# Side-chain choices in a nanobody against holo-[acyl-carrier-protein] synthase

The target was holo-[acyl-carrier-protein] synthase from Spiroplasma.

Target sequence: MSKIGIDIVQIDRIKLEEKYVAQILHPDEYQFFEALTLVEAKKQFLAGRWAAKEAIFKVIDLNIAPKSISIGYKDNKPVVLTDNLSHIEISISHEKDYAVSVALNLVN

Starting nanobody, numbered sequentially along the chain: QVQLVESGGGLVQPGGSLRLSCAASGFTFSDYYMTWVRQAPGKGPEWIADISSDGSRYRDDSTKGRFTISRDNAKNTLYLQMTSLKPEDTALYYCTAIKPLEGNYFYFKYYRGPGTQVTVSS

All structures and effects on binding were computed, and none was tested by experiment.

## 1. Asn104→Met/Tyr105→Trp

In the binder's CDR3 loop, Asn104 grazed target Gln44, while Tyr105 lay against Leu36, Ala41 and Gln44. This variant was predicted to be a worse binder than the starting design, which remained the incumbent. It could not be placed reliably on the target, so no contacts explained the loss.

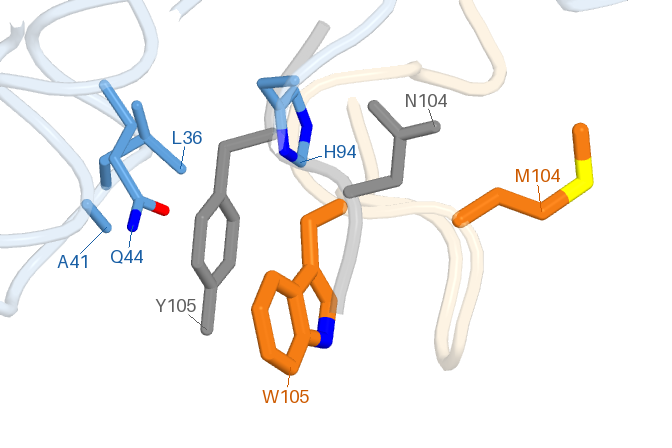
Tyr105→Trp/Asn104→Met, with old side chains in gray, new ones in orange, and target Leu36, Ala41, Gln44 and His94 in blue. Each close-up shows one of several predicted models, with close polar atoms joined by dashes; the discussion ignores those that don't recur across predictions.

## 2. Tyr105→Ile/Phe106→Gln

Consider replacing binder Tyr105, beside target Leu36, Ala41 and Gln44, together with Phe106, which touched target Gln44, Phe45, Gly48 and Ile92 through His94. Predicted affinity was raised, and this variant became the incumbent.

Ile105 gave up Ala41 but reached Phe45 and His94. Gln106 hydrogen-bonded to His94 and the Gln44 backbone. An amide probably satisfied polar groups that a phenyl ring could only cover, although either replacement could have supplied the gain.

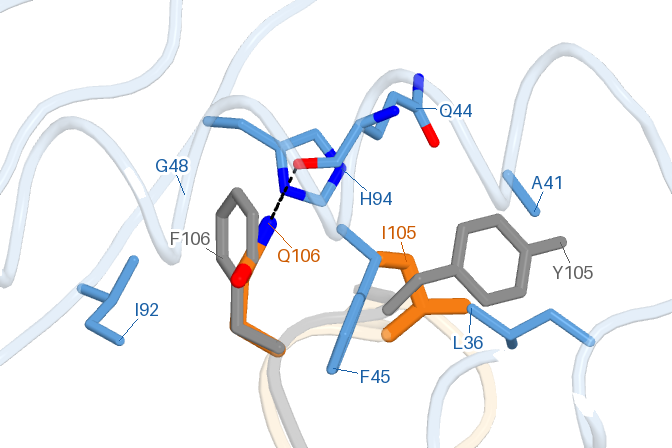
Phe106→Gln/Tyr105→Ile among target Leu36, Gln44, Phe45, Ile92 and His94.

## 3. Tyr33→His/Ile98→Gly

Tyr33 in CDR1 rested on target Glu34 and Ala35, and Ile98 in CDR3 on Gln31, Phe32 and Ala35. The modeled affinity conferred by this pair exceeded that of the incumbent, and both were kept.

His33 added contact with Gln31, whereas Gly98 had no lasting partner. Binder Thr35 also reached Gln31, and Arg57 formed a salt bridge with Glu34. Removing bulk may have let neighboring residues settle against this target helix.

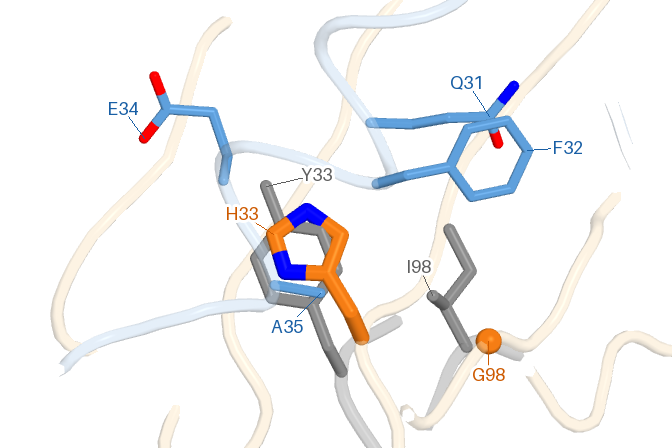
Tyr33→His/Ile98→Gly beside target Gln31, Phe32, Glu34 and Ala35.

## 4. Ile105→Tyr/Gln106→Phe

Binder Ile105 touched target Leu36, Gln44, Phe45 and His94, and Gln106 hydrogen-bonded to Gln44 and His94. Restoring the original aromatics greatly reduced predicted affinity, so the incumbent stood.

Tyr105 reached only Leu36 and Ala41. Phe106 packed broadly but lacked the amide's hydrogen bonds, and binder Phe108 lost its backbone bond to target Asn76. Broad coverage apparently did not make up for a precise fit.

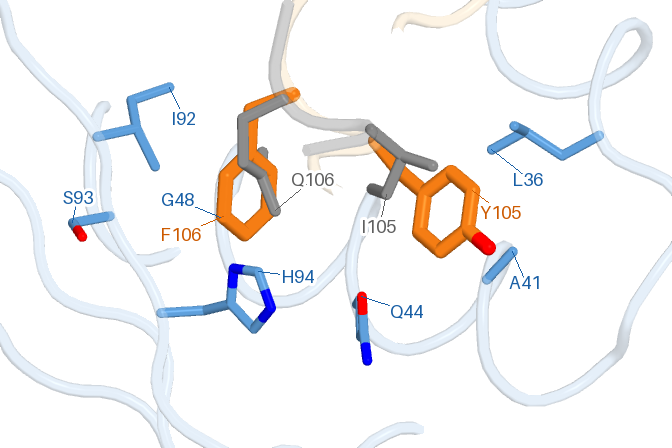
Gln106→Phe/Ile105→Tyr among target Leu36, Ala41, Gln44, Ile92 and His94.

## 5. Thr96→Arg/Tyr110→Phe

In CDR3, Thr96 hydrogen-bonded to target Gln31, and Tyr110 lay against Phe32 and Tyr73. The variant was computed to be a much worse binder than the incumbent and was dropped.

Both new residues preserved those contacts, but the binder lost Arg57's salt bridge to Glu34 and Gln106's hydrogen bond to His94. The long arginine may have displaced the binder, though the missing tyrosine hydroxyl could also have mattered.

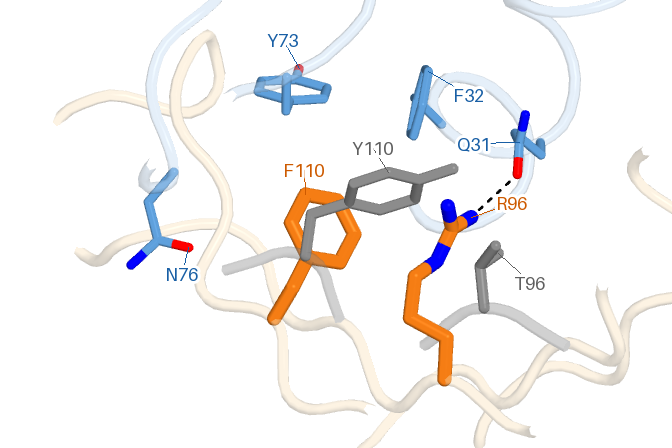
Tyr110→Phe/Thr96→Arg near target Gln31, Phe32, Tyr73 and Asn76.

## 6. Arg57→Lys/Ile105→Tyr

Consider changing Arg57 in CDR2, which held target Glu34 by both side chain and backbone, along with Ile105, whose partners included target Phe45 and His94. Expected affinity was sharply lowered, leaving the incumbent in place.

Lys57 made no stable contact, suggesting that positive charge alone could not stand in for arginine. Tyr105 again missed Phe45 and His94, offering another possible cause.

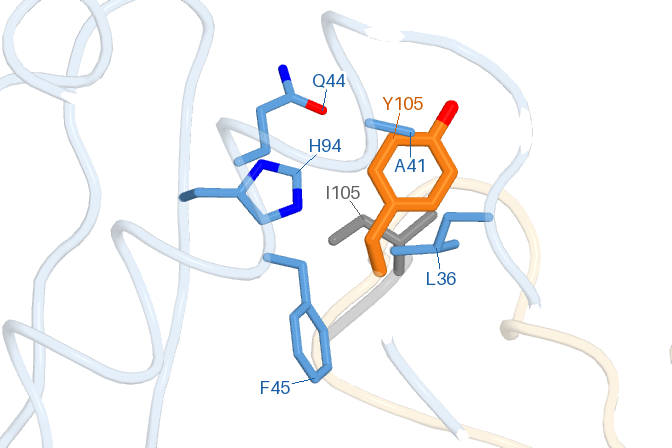
Ile105→Tyr with target Leu36, Ala41, Gln44, Phe45 and His94.

## 7. Thr96→Ile/Ile105→Tyr

Binder Thr96 supplied a hydrogen bond to target Gln31, while Ile105 sat among Leu36, Gln44, Phe45 and His94. The variant's predicted affinity trailed far behind the incumbent's, and it was discarded.

No dependable binding geometry emerged. Isoleucine lacks threonine's hydroxyl, and its loss may have compounded a poor tyrosine fit at 105.

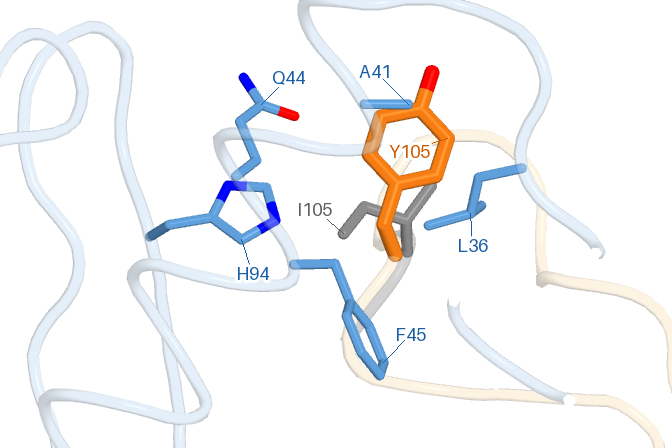
Ile105→Tyr shown against target Leu36, Gln44, Phe45 and His94.

## 8. Gly98→Val/Tyr107→Asn

Binder Gly98 had no persistent contact, and Tyr107 lay along target Asn76, Lys77 and Pro78. These replacements enhanced modeled affinity and were carried forward.

Val98 packed against Gln31 and Phe32, Asn107 retained only Asn76, and binder Phe108 gained target Phe45. Valine plausibly filled space left by glycine, while the tyrosine's wider contacts seemed dispensable.

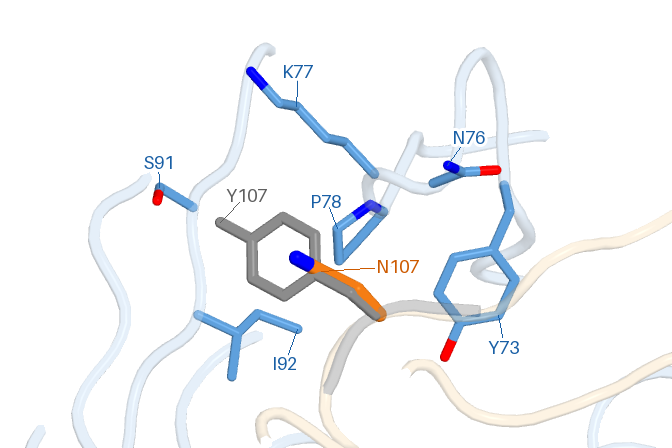
Tyr107→Asn near target Tyr73, Asn76, Lys77 and Pro78.

## 9. Val98→Trp/Lys109→Thr

Binder Val98 touched target Gln31 and Phe32, while Lys109 only brushed Asn76. This variant was predicted to bind far worse than the incumbent and was not kept.

Its placement was uncertain. Tryptophan may have been too large for the space beside the helix, but no contacts could confirm this.

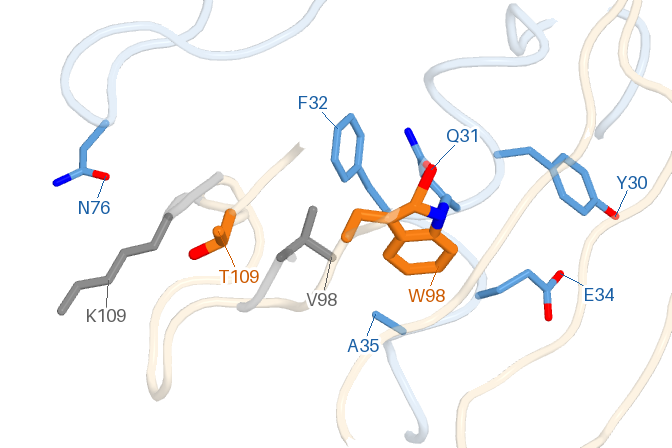
Val98→Trp/Lys109→Thr with target Gln31, Phe32, Ala35 and Asn76.

## 10. Leu101→Lys/Gln106→Leu

Consider replacing CDR3 Leu101, which touched target Asn76, and Gln106, which hydrogen-bonded to target Gln44, Tyr73 and His94. Computed affinity fell steeply, and the incumbent remained.

Lys101 gained a hydrogen bond to Asn76, but binder Phe108 lost its own. Leu106 packed against Leu36, Phe45 and His94 without hydrogen bonding, consistent with a preference for a polar side chain there.

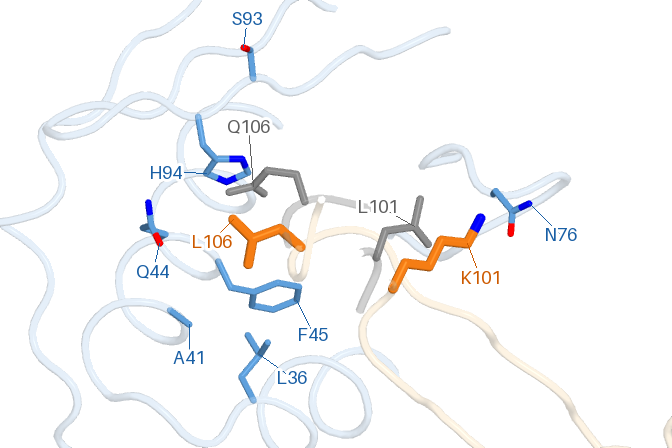
Gln106→Leu/Leu101→Lys among target Leu36, Gln44, Phe45, Asn76 and His94.

## 11. Val98→Leu/Lys109→Ser

Binder Val98 sat against target Gln31 and Phe32, with Lys109 at the fringe of Asn76. The predicted affinity conferred by this pair trailed that of the incumbent, which was retained.

Both new residues kept the same partners, so local contacts explained little. Binder Gln106 lost its backbone bond to target Tyr73, perhaps reflecting a shifted loop.

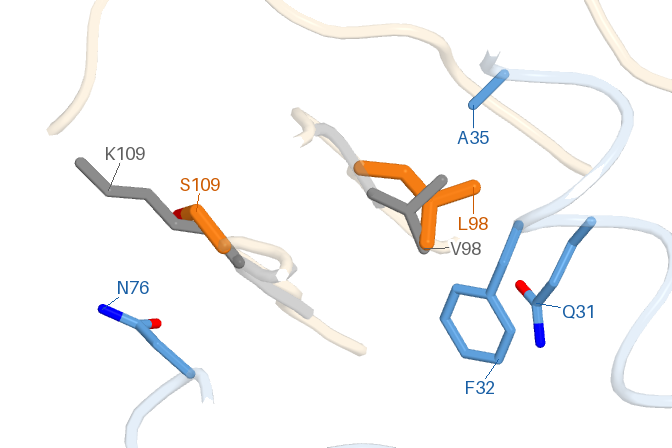
Val98→Leu/Lys109→Ser beside target Gln31, Phe32, Ala35 and Asn76.

## 12. Asn104→His/Phe108→Ile

Binder Asn104 had no regular partner, whereas Phe108 nestled among target Phe32, Leu36, Phe45 and Tyr73. The replacements strongly reduced expected affinity and were rejected.

The modeled complex was too uncertain to interpret. Isoleucine possibly could not fill this largely aromatic patch as a ring did.

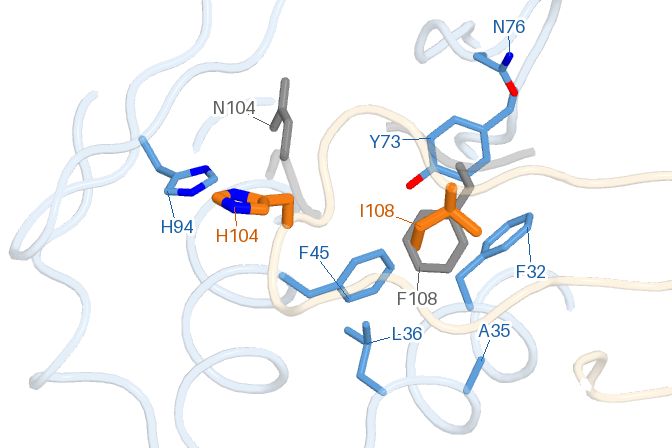
Phe108→Ile/Asn104→His with target Phe32, Leu36, Phe45 and Tyr73.

## 13. His33→Tyr/Gln106→Asp

Binder His33 touched target Glu34 and Ala35, and Gln106 bridged the target's Gln44 backbone and His94. The variant was modeled as a far worse binder, so the incumbent stayed.

Tyr33 kept histidine's partners. Asp106 still bonded to His94 but no longer to Gln44 or Tyr73. Being shorter and lacking an amide donor, aspartate probably could not make the bridge.

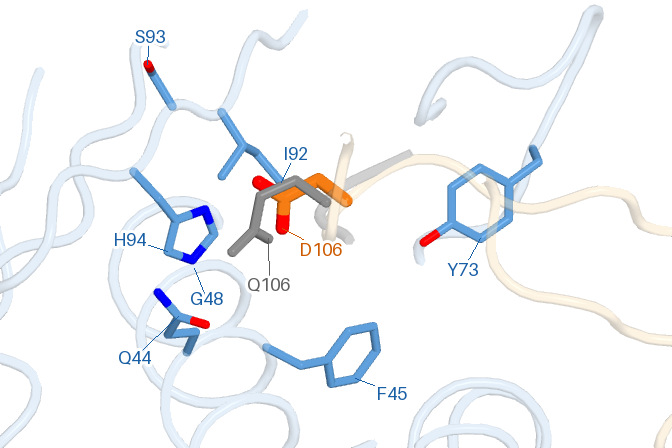
Gln106→Asp among target Gln44, Tyr73, Ile92 and His94.

## 14. Pro100→Ala/Phe108→Gly

Consider trimming binder Pro100, which rested on target Leu36, and Phe108, which occupied the aromatic patch. Predicted affinity was greatly lowered, and neither replacement was kept.

No trustworthy arrangement was found. Lost hydrophobic packing and a more flexible CDR3 were both plausible causes.

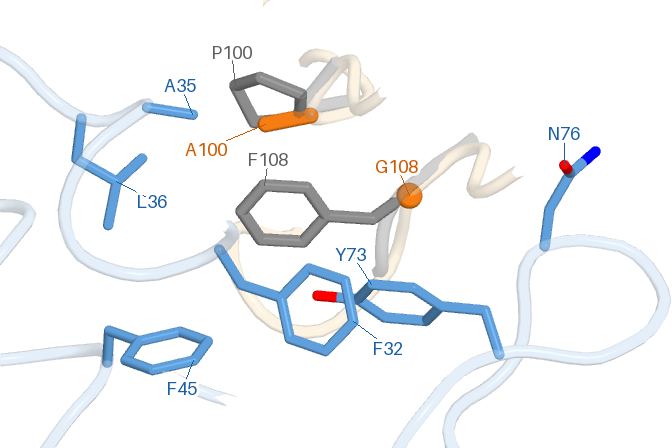
Phe108→Gly/Pro100→Ala near target Phe32, Leu36, Phe45 and Tyr73.

## 15. Asp50→Lys/Phe108→Glu

Asp50 in CDR2 scarcely reached target Glu34, while Phe108 contacted target Phe32, Leu36, Phe45 and Tyr73. This variant's computed affinity fell far short of the incumbent's, and it was set aside.

Its position on the target was unresolved. Burying a carboxylate among hydrophobic residues would likely be costly, though the lysine's effect could not be separated.

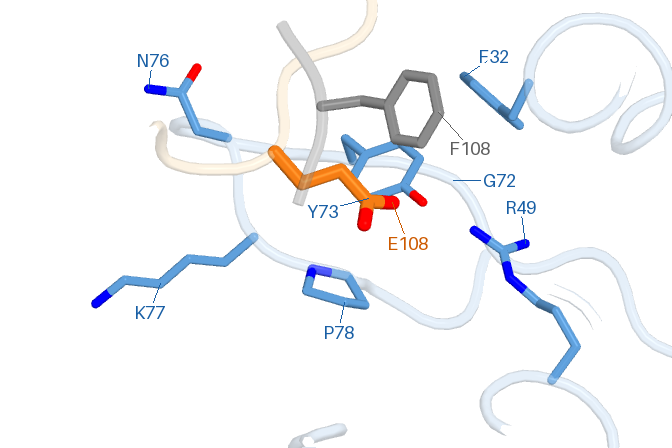
Phe108→Glu, overlaid on the earlier design's pose, with target Phe32, Arg49, Tyr73 and Asn76.

## 16. Asp50→Leu/Leu101→Ile

Binder Asp50 made only glancing contact with target Glu34, and Leu101 touched Asn76. These replacements greatly enhanced predicted affinity, giving a new incumbent.

Leu50 packed against Glu34 and Ala35, while Ile101 kept Asn76. Binder His33 hydrogen-bonded to the Ala35 backbone, and framework Trp47 formed a backbone bond with target Pro27, although binder Arg59 lost its salt bridge to Glu34. Exchanging an acid near Glu34 for a nonpolar group may have relieved repulsion and improved packing, but neither replacement was tried alone.

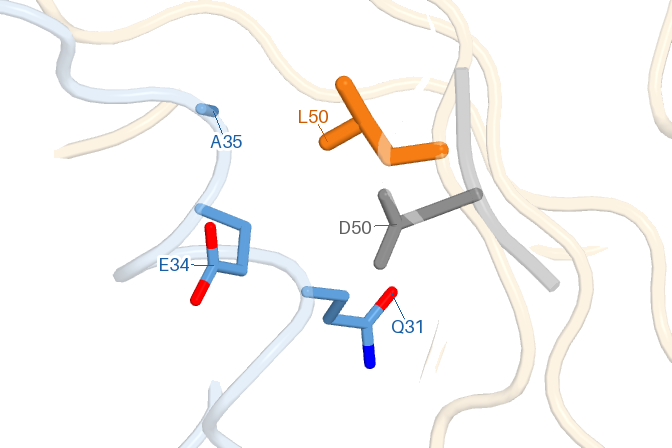
Asp50→Leu beside target Gln31, Glu34 and Ala35.

## The resulting design and the target's preferences

Variant 16 was the best overall, with predicted binding far stronger than at the start. It carried Tyr33→His/Asp50→Leu/Ile98→Val/Leu101→Ile/Tyr105→Ile/Phe106→Gln/Tyr107→Asn.

Final sequence: QVQLVESGGGLVQPGGSLRLSCAASGFTFSDYHMTWVRQAPGKGPEWIALISSDGSRYRDDSTKGRFTISRDNAKNTLYLQMTSLKPEDTALYYCTAVKPIEGNIQNFKYYRGPGTQVTVSS

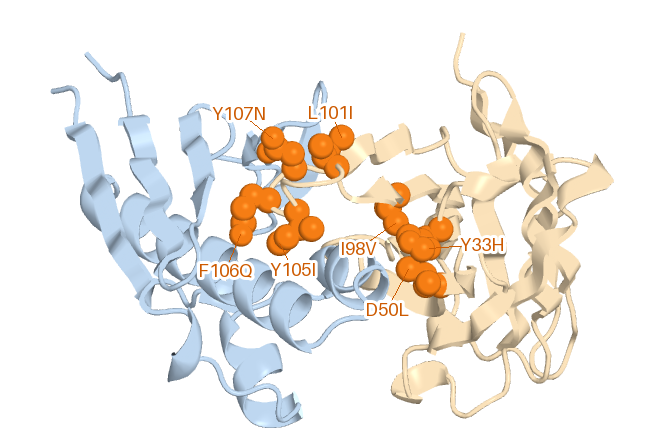
The final complex, with the target pale blue, the binder pale orange, and side chains differing from the start as orange spheres.

Because replacements came in pairs, preferences at single positions remained inferences. In CDR3, the predictions favored phenylalanine at 108 against target Phe32, Leu36, Phe45 and Tyr73, a branched aliphatic residue at 105 reaching Phe45 and His94, and glutamine at 106 linking the Gln44 backbone to His94. Along the target helix from Gln31 to Ala35, they favored histidine at binder position 33, nonpolar leucine at 50, hydrogen-bonding threonine at 96 and compact valine at 98.

The predictions disfavored variants that removed the ring at 108, put aromatics at 105, gave up the amide at 106, or enlarged the side chains at 96 and 98 beyond threonine and valine.